# Mutations in a nanobody against a DUF4426 domain

The site on this DUF4426 domain-containing protein from Xanthomonadaceae posed a problem of mixed chemistry. Hydrophobic side chains on its strands and helix lay among arginines and acidic residues, so a binder had to cover greasy surface while accommodating both kinds of charge. All structures and binding outcomes described here were computed, and none was measured experimentally.

Target: MEEATVRSGDVSIRASVVPTASLNPVVASRYGIQSGPGVVLLLVGVRQGEGMQETALPARITATATDLRGTRTRIELREIRTGELVDYAGTVRVTPPETLRFELEAEHAAGAPSGLSFSRDLYP

Starting nanobody: QVQLVETGGGLVQPGGSLRLSCTASGFTIDYAIMTWYRQAPGKQRELVAVIRNLLGGTNYTDSVRGRFTISRDNTKNMVYLQMNSLKPEDTAVYYCNVDGDDSWGQGTQVTVSS

In silico complex, binder last:
Amino acid sequence: MEEATVRSGDVSIRASVVPTASLNPVVASRYGIQSGPGVVLLLVGVRQGEGMQETALPARITATATDLRGTRTRIELREIRTGELVDYAGTVRVTPPETLRFELEAEHAAGAPSGLSFSRDLYP
Amino acid sequence: QVQLVETGGGLVQPGGSLRLSCTASGFTIDYAIMTWYRQAPGKQRELVAVIRNLLGGTNYTDSVRGRFTISRDNTKNMVYLQMNSLKPEDTAVYYCNVDGDDSWGQGTQVTVSS
């Protein structure tokens, strides 16, 4: 499972894309998602600091995915909080094979907004 | 079905250390958010520590930060809680759980007493 990441100063954005077929039902329920064919989970987290000093940084995140036809879809993210750890989860449906380009922007209190763009190939 | 078995509790003097283990079966912890909770007599169960496999990250309740360390071994499907510098107020039954699941195992008793 590959994580996309970018660091700007003391802040990093991290994202993982996971086929929902790989998720146990209890785990899927925690993320508030319904697993299904072609449904992929987008997880996004914003962190401040490094190593043992690293903490979760709450953020307002805008997420979009663009497919190979150029169709842009806004991904609604919900907050997943356990104690002080906070991440954001949402889903997008594809018909594999497909390539999605994700574009993320995180607004947070630690400074200027942070951005992360990456692509994922999704196979049947 | 999800099953979690906690081990490693015991009686220890203040300042001592214990390492708790949580063995998971019926699912793999690879994608789960795993937690340790504790419940002292007459009190509500409280979150102690959390560890995420996706995106990484750990967090702790304030009273244990710097003294307790949560970790995982995905190969063995196990979660651990290393407890150092133990205090009498850490006395409780400790439970491992999958975040979002409301069923609980037997737990393991930790008693810190001089």

Numbering is sequential along each chain and follows no antibody scheme. Every mutation was made in the binder, on the best design so far.

## R to Y at position 52

The candidate with R to Y at position 52 was predicted to bind far more weakly than the starting design. This CDR2 arginine had rested against target L85 and formed a salt bridge with target D87. Tyrosine gave no reliable pose, perhaps because its rigid ring did not fit there.

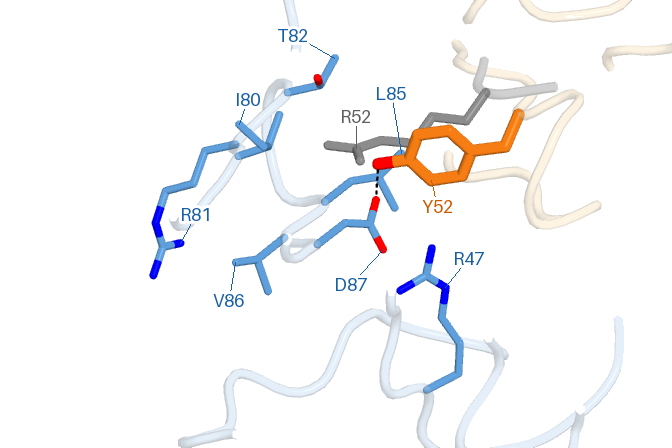
R to Y at position 52 near target L85 and D87, with the old side chain gray, the new one orange and target residues blue, as in all close-ups. These views use one predicted model apiece and draw its polar contacts as dashes; the text follows the consensus of the predictions, so the two can differ.

## R to S at position 52

Introduced into the starting design, R to S at position 52 improved predicted binding. Serine still touched target L85 and replaced the salt bridge to D87 with a hydrogen bond, suggesting that a small polar group served better than a long charged one. The mutation was carried forward.

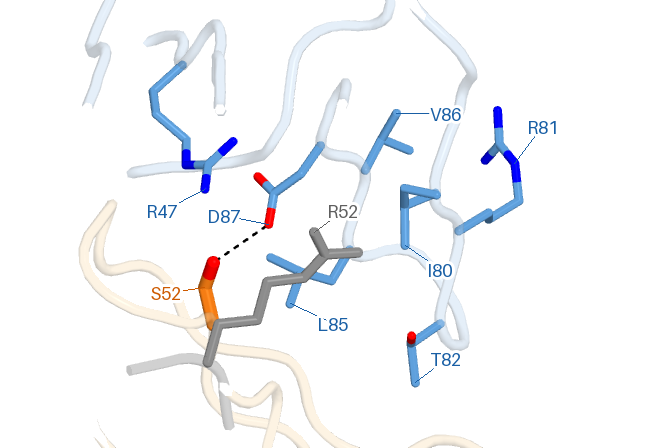
R to S at position 52 near target R47, L85 and D87.

## D to F at position 99

D to F at position 99 left the binder far inferior to the best design so far in modelled binding. The CDR3 aspartate had formed a salt bridge with target R30 and a hydrogen bond with T82. Phenylalanine could supply neither, and no dependable pose emerged.

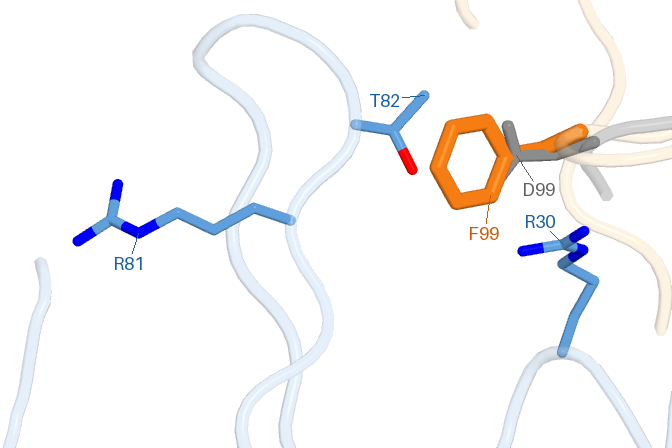
D to F at position 99 near target R30 and T82.

## D to L at position 99

The computed verdict on D to L at position 99 was far worse. Leucine, though closer to aspartate in size, also left the pose uncertain. The loss of polar pairing with target R30 and T82 probably explained both results at this position.

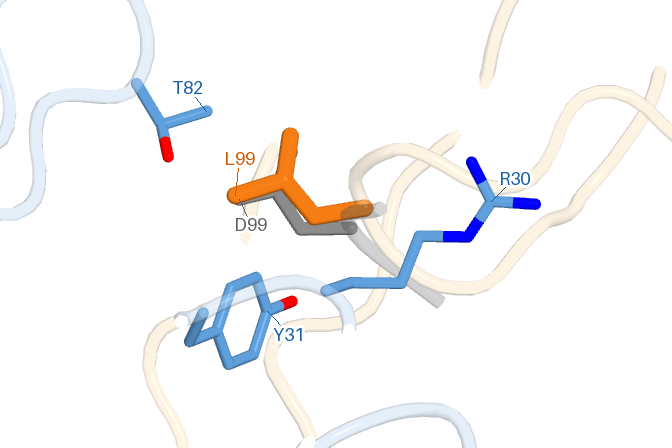
D to L at position 99 near target R30, Y31 and T82.

## D to E at position 101

With D to E at position 101, the candidate was expected to bind about as strongly as the best design so far. Either acid in this CDR3 position only grazed target V26. A hydrogen bond appeared between binder S52 and target R47 without evident benefit, and aspartate was retained.

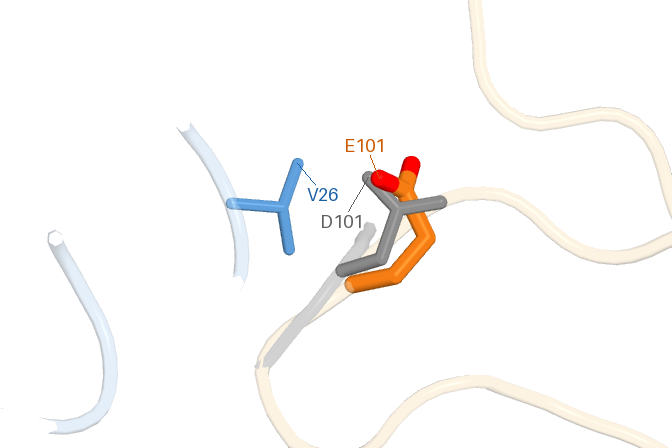
D to E at position 101 near target V26.

## N to L at position 59

N to L at position 59 was a large setback for predicted binding. The CDR2 asparagine had lain against target E84. Leucine also reached target T55 and L85, but binder G56 lost its backbone hydrogen bond to target R47. A greasy group beside an acid, together with a shifted loop, may have outweighed the added packing.

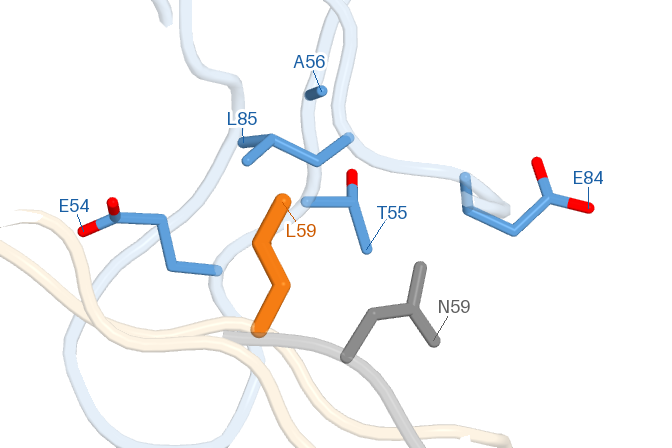
N to L at position 59 near target T55, E84 and L85.

## V to W at position 50

In modelled binding, V to W at position 50 placed the candidate far below the best design so far. Valine in CDR2 had sat against target T82 and L85. Tryptophan yielded no trustworthy pose, presumably because it was too bulky for that space.

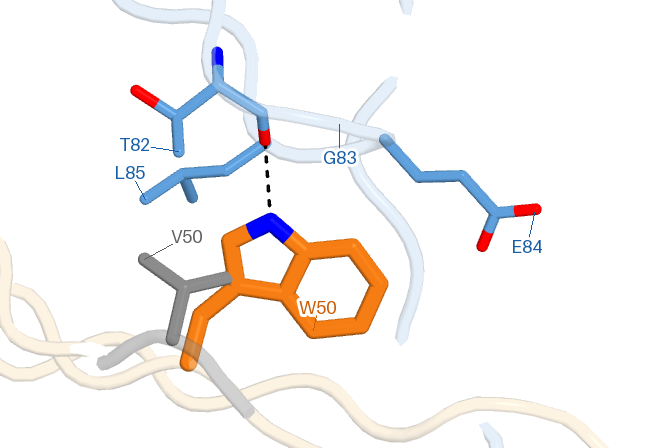
V to W at position 50 near target T82 and L85.

## L to G at position 55

For L to G at position 55, the prediction was far better. The CDR2 leucine had contacted target R14, A15, L43, V44 and D87, with a backbone hydrogen bond to R14. Glycine instead bonded through its backbone to target E3 and R47, while binder L54 gained packing against target E3, R14 and A15.

Removing the side chain apparently let the loop settle closer to the strands. Binder Y31 lost contact with target S22, and binder N53 lost a hydrogen bond to target Y31, but the mutation was kept.

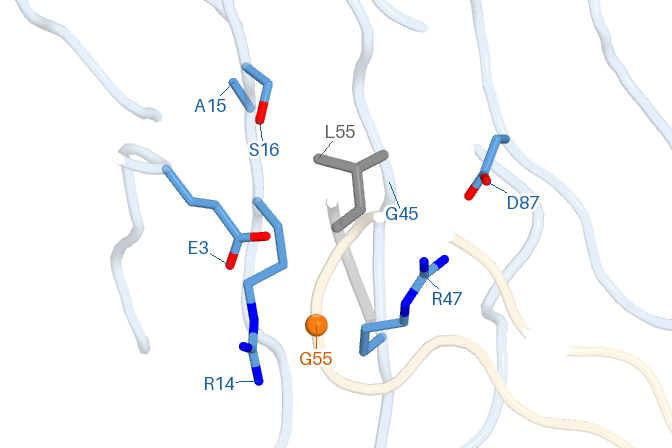
L to G at position 55 near target E3, R14 and R47.

## Y to I at position 31

The candidate bearing Y to I at position 31 was computed to bind far more weakly. Like the CDR1 tyrosine, isoleucine touched target V18 and L23 and bonded through its backbone to the target's own Y31. It also reached target V27. However, binder G55 and G56 lost their hydrogen bonds to target R47, suggesting that the ring had helped orient the whole binder.

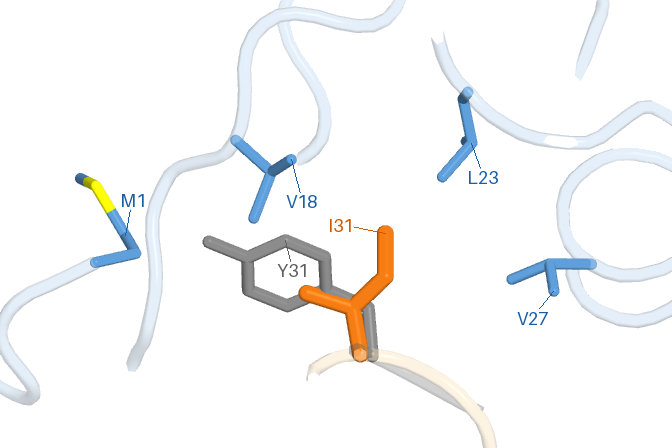
Y to I at position 31 near target V18, L23 and V27.

## D to N at position 102

D to N at position 102 was neutral for predicted binding. Neither residue at this CDR3 position made lasting contact with the target, so the charge probably mattered little. Aspartate stayed.

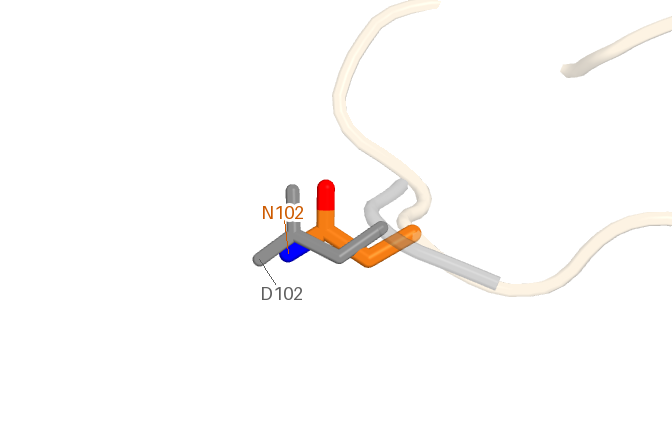
D to N at position 102, with no target residue close enough to draw.

## L to V at position 54

L to V at position 54 made the binder inferior in expected binding. The CDR2 leucine had contacted target E3, R14, A15, L43 and V44, and the shorter valine gave up E3 and A15. Its backbone bonded to target R47, while binder G55 and G56 lost their bonds to that arginine.

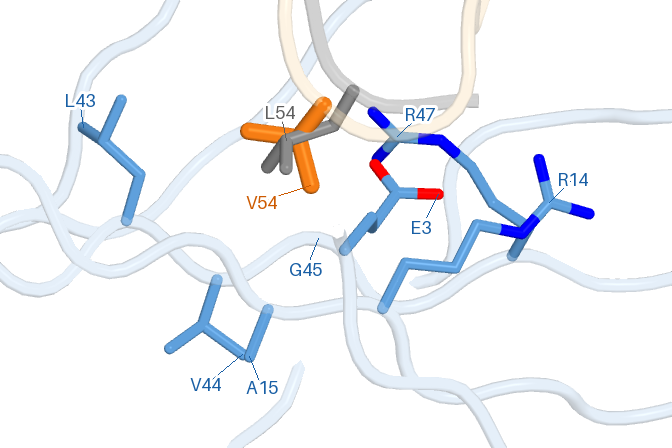
L to V at position 54 near target R14, L43, V44 and R47.

## L to I at position 54

In a word, the prediction for L to I at position 54 was worse. Isoleucine reached target G45, but lost the same packing as valine and similarly rearranged the bonds to target R47. Because it matched leucine in size, branching next to the backbone was the likelier cause in both candidates.

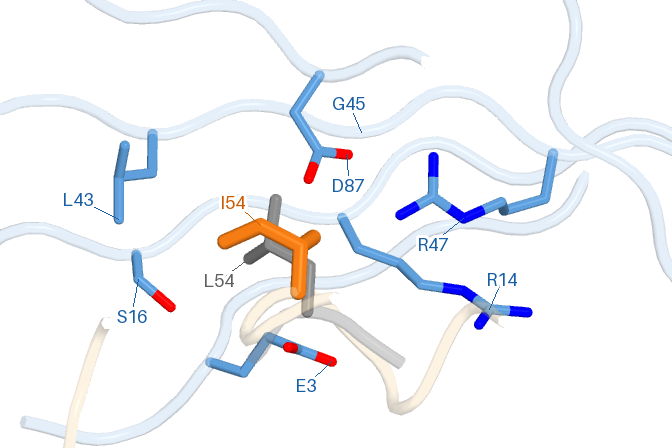
L to I at position 54 near target R14, L43, G45 and R47.

## G to S at position 100

With G to S at position 100, the binder was modelled to bind more weakly. The CDR3 glycine had only brushed target R30, whereas serine pressed against it. Binder L54 lost contact with target E3, and binder G55 lost its bond to target R47, so the added bulk may have nudged the binder out of position.

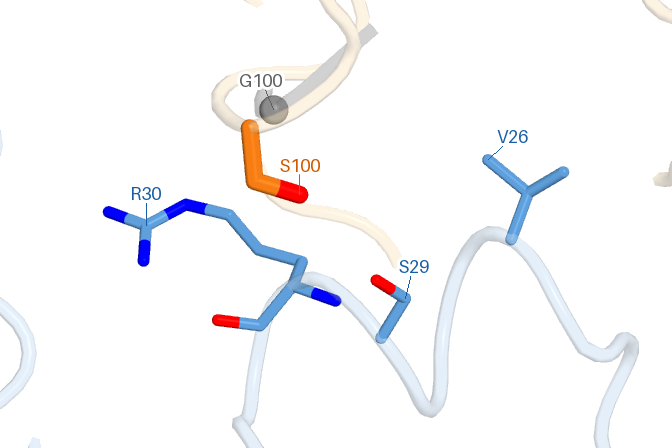
G to S at position 100 near target V26 and R30.

## N to P at position 53

N to P at position 53 brought an improvement in computed binding. The CDR2 asparagine had grazed target E3, and proline made similarly light contact with target E3, Y31, L43 and D87. Hydrogen bonds formed from binder S52 to target R47 and from binder G55 to target R14, although binder L54 left target E3. Proline plausibly stiffened the loop in a favorable shape, and it was carried forward.

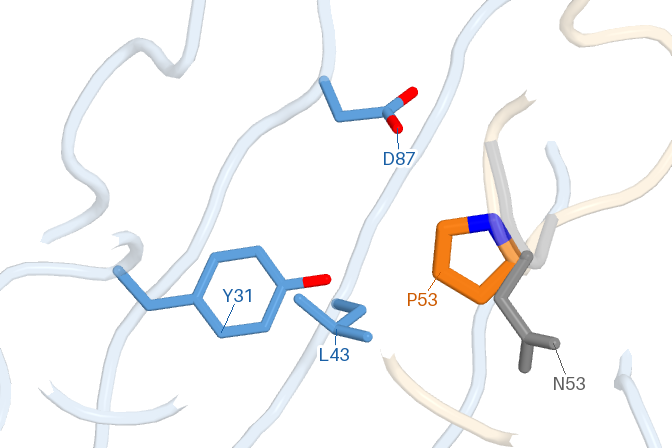
N to P at position 53 near target Y31, L43 and D87.

## G to L at position 26

G to L at position 26 left predicted binding on par with the best design so far. The CDR1 glycine had scarcely reached target N24, and leucine found no steady partner, suggesting that the position lay outside the working interface. Glycine remained.

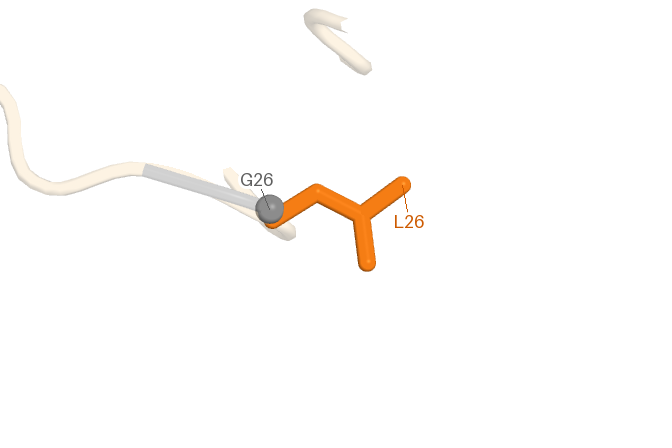
G to L at position 26, with no target residue close enough to draw.

## G to S at position 55

The modelled effect of G to S at position 55 was neutral. Serine kept the backbone bonds to target E3 and R47 and added a side-chain bond to E3, while its backbone bond to R14 gave way to packing. Smallness thus seemed to matter more than glycine itself, which was nevertheless retained.

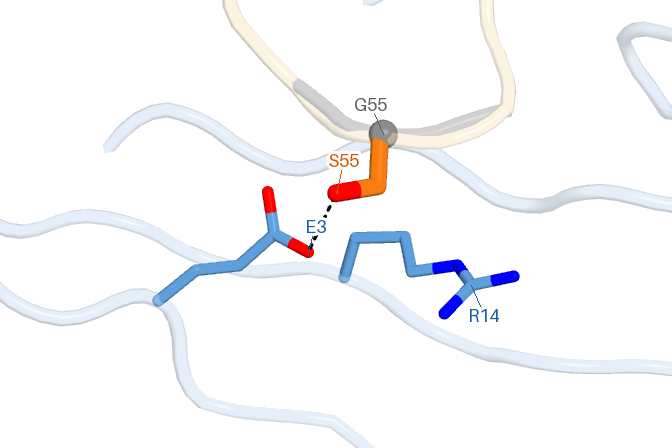
G to S at position 55 near target E3 and R14.

## A to I at position 32

The candidate with A to I at position 32 was predicted to bind more weakly. The CDR1 alanine had lightly touched target V27 and Y31, whereas isoleucine packed against target V27 and R30. Binder L54 lost contact with target R14, and binder D101 with target V26, as though the larger group had propped the surfaces apart.

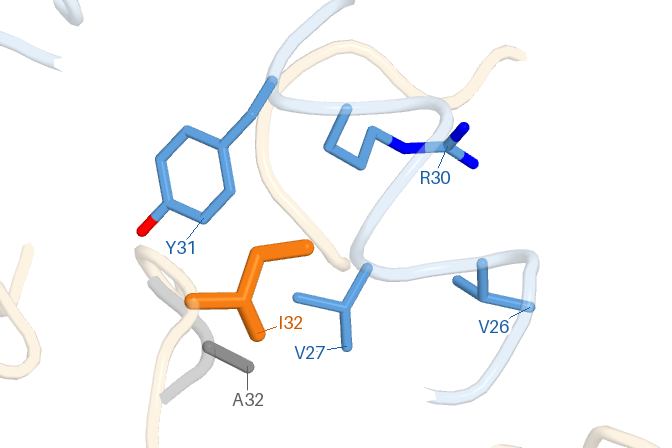
A to I at position 32 near target V27, R30 and Y31.

## The resulting design

The best design overall combined R to S at position 52, N to P at position 53 and L to G at position 55, all in CDR2. It was predicted to bind far better than the starting nanobody, with a confidently modelled interface.

Final sequence: QVQLVETGGGLVQPGGSLRLSCTASGFTIDYAIMTWYRQAPGKQRELVAVISPLGGGTNYTDSVRGRFTISRDNTKNMVYLQMNSLKPEDTAVYYCNVDGDDSWGQGTQVTVSS

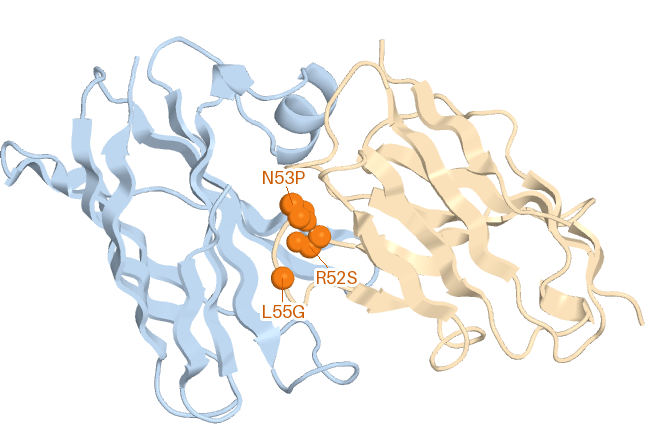
The final complex, with the target pale blue, the binder pale orange and side chains that differ from the start as orange spheres.

## What the predictions favored

The predictions favored a compact CDR2 against the target's strands. It had a small polar residue at position 52 for target D87 and R47, proline at 53, and leucine at 54 over target L43 and V44. Glycine or serine at 55 left room for the loop's backbone to bond to target E3 and R47. On either side, binder V50 covered target T82 and L85, and binder N59 lay beside target E84.

Near the target's helix, they favored tyrosine at binder position 31 against target V18 and L23, and aspartate at 99 paired with target R30 and T82. Small residues were preferred at binder positions 32 and 100, while the mutations tried at 26, 101 and 102 made little difference.

They disfavored large aromatic rings at binder positions 50 and 52, hydrophobic replacements at 59 and 99, isoleucine at 31, branching next to the backbone at 54, and leucine at 55. Extra packing was repeatedly accompanied by weaker predicted binding when the CDR2 backbone lost hydrogen bonds to target R47.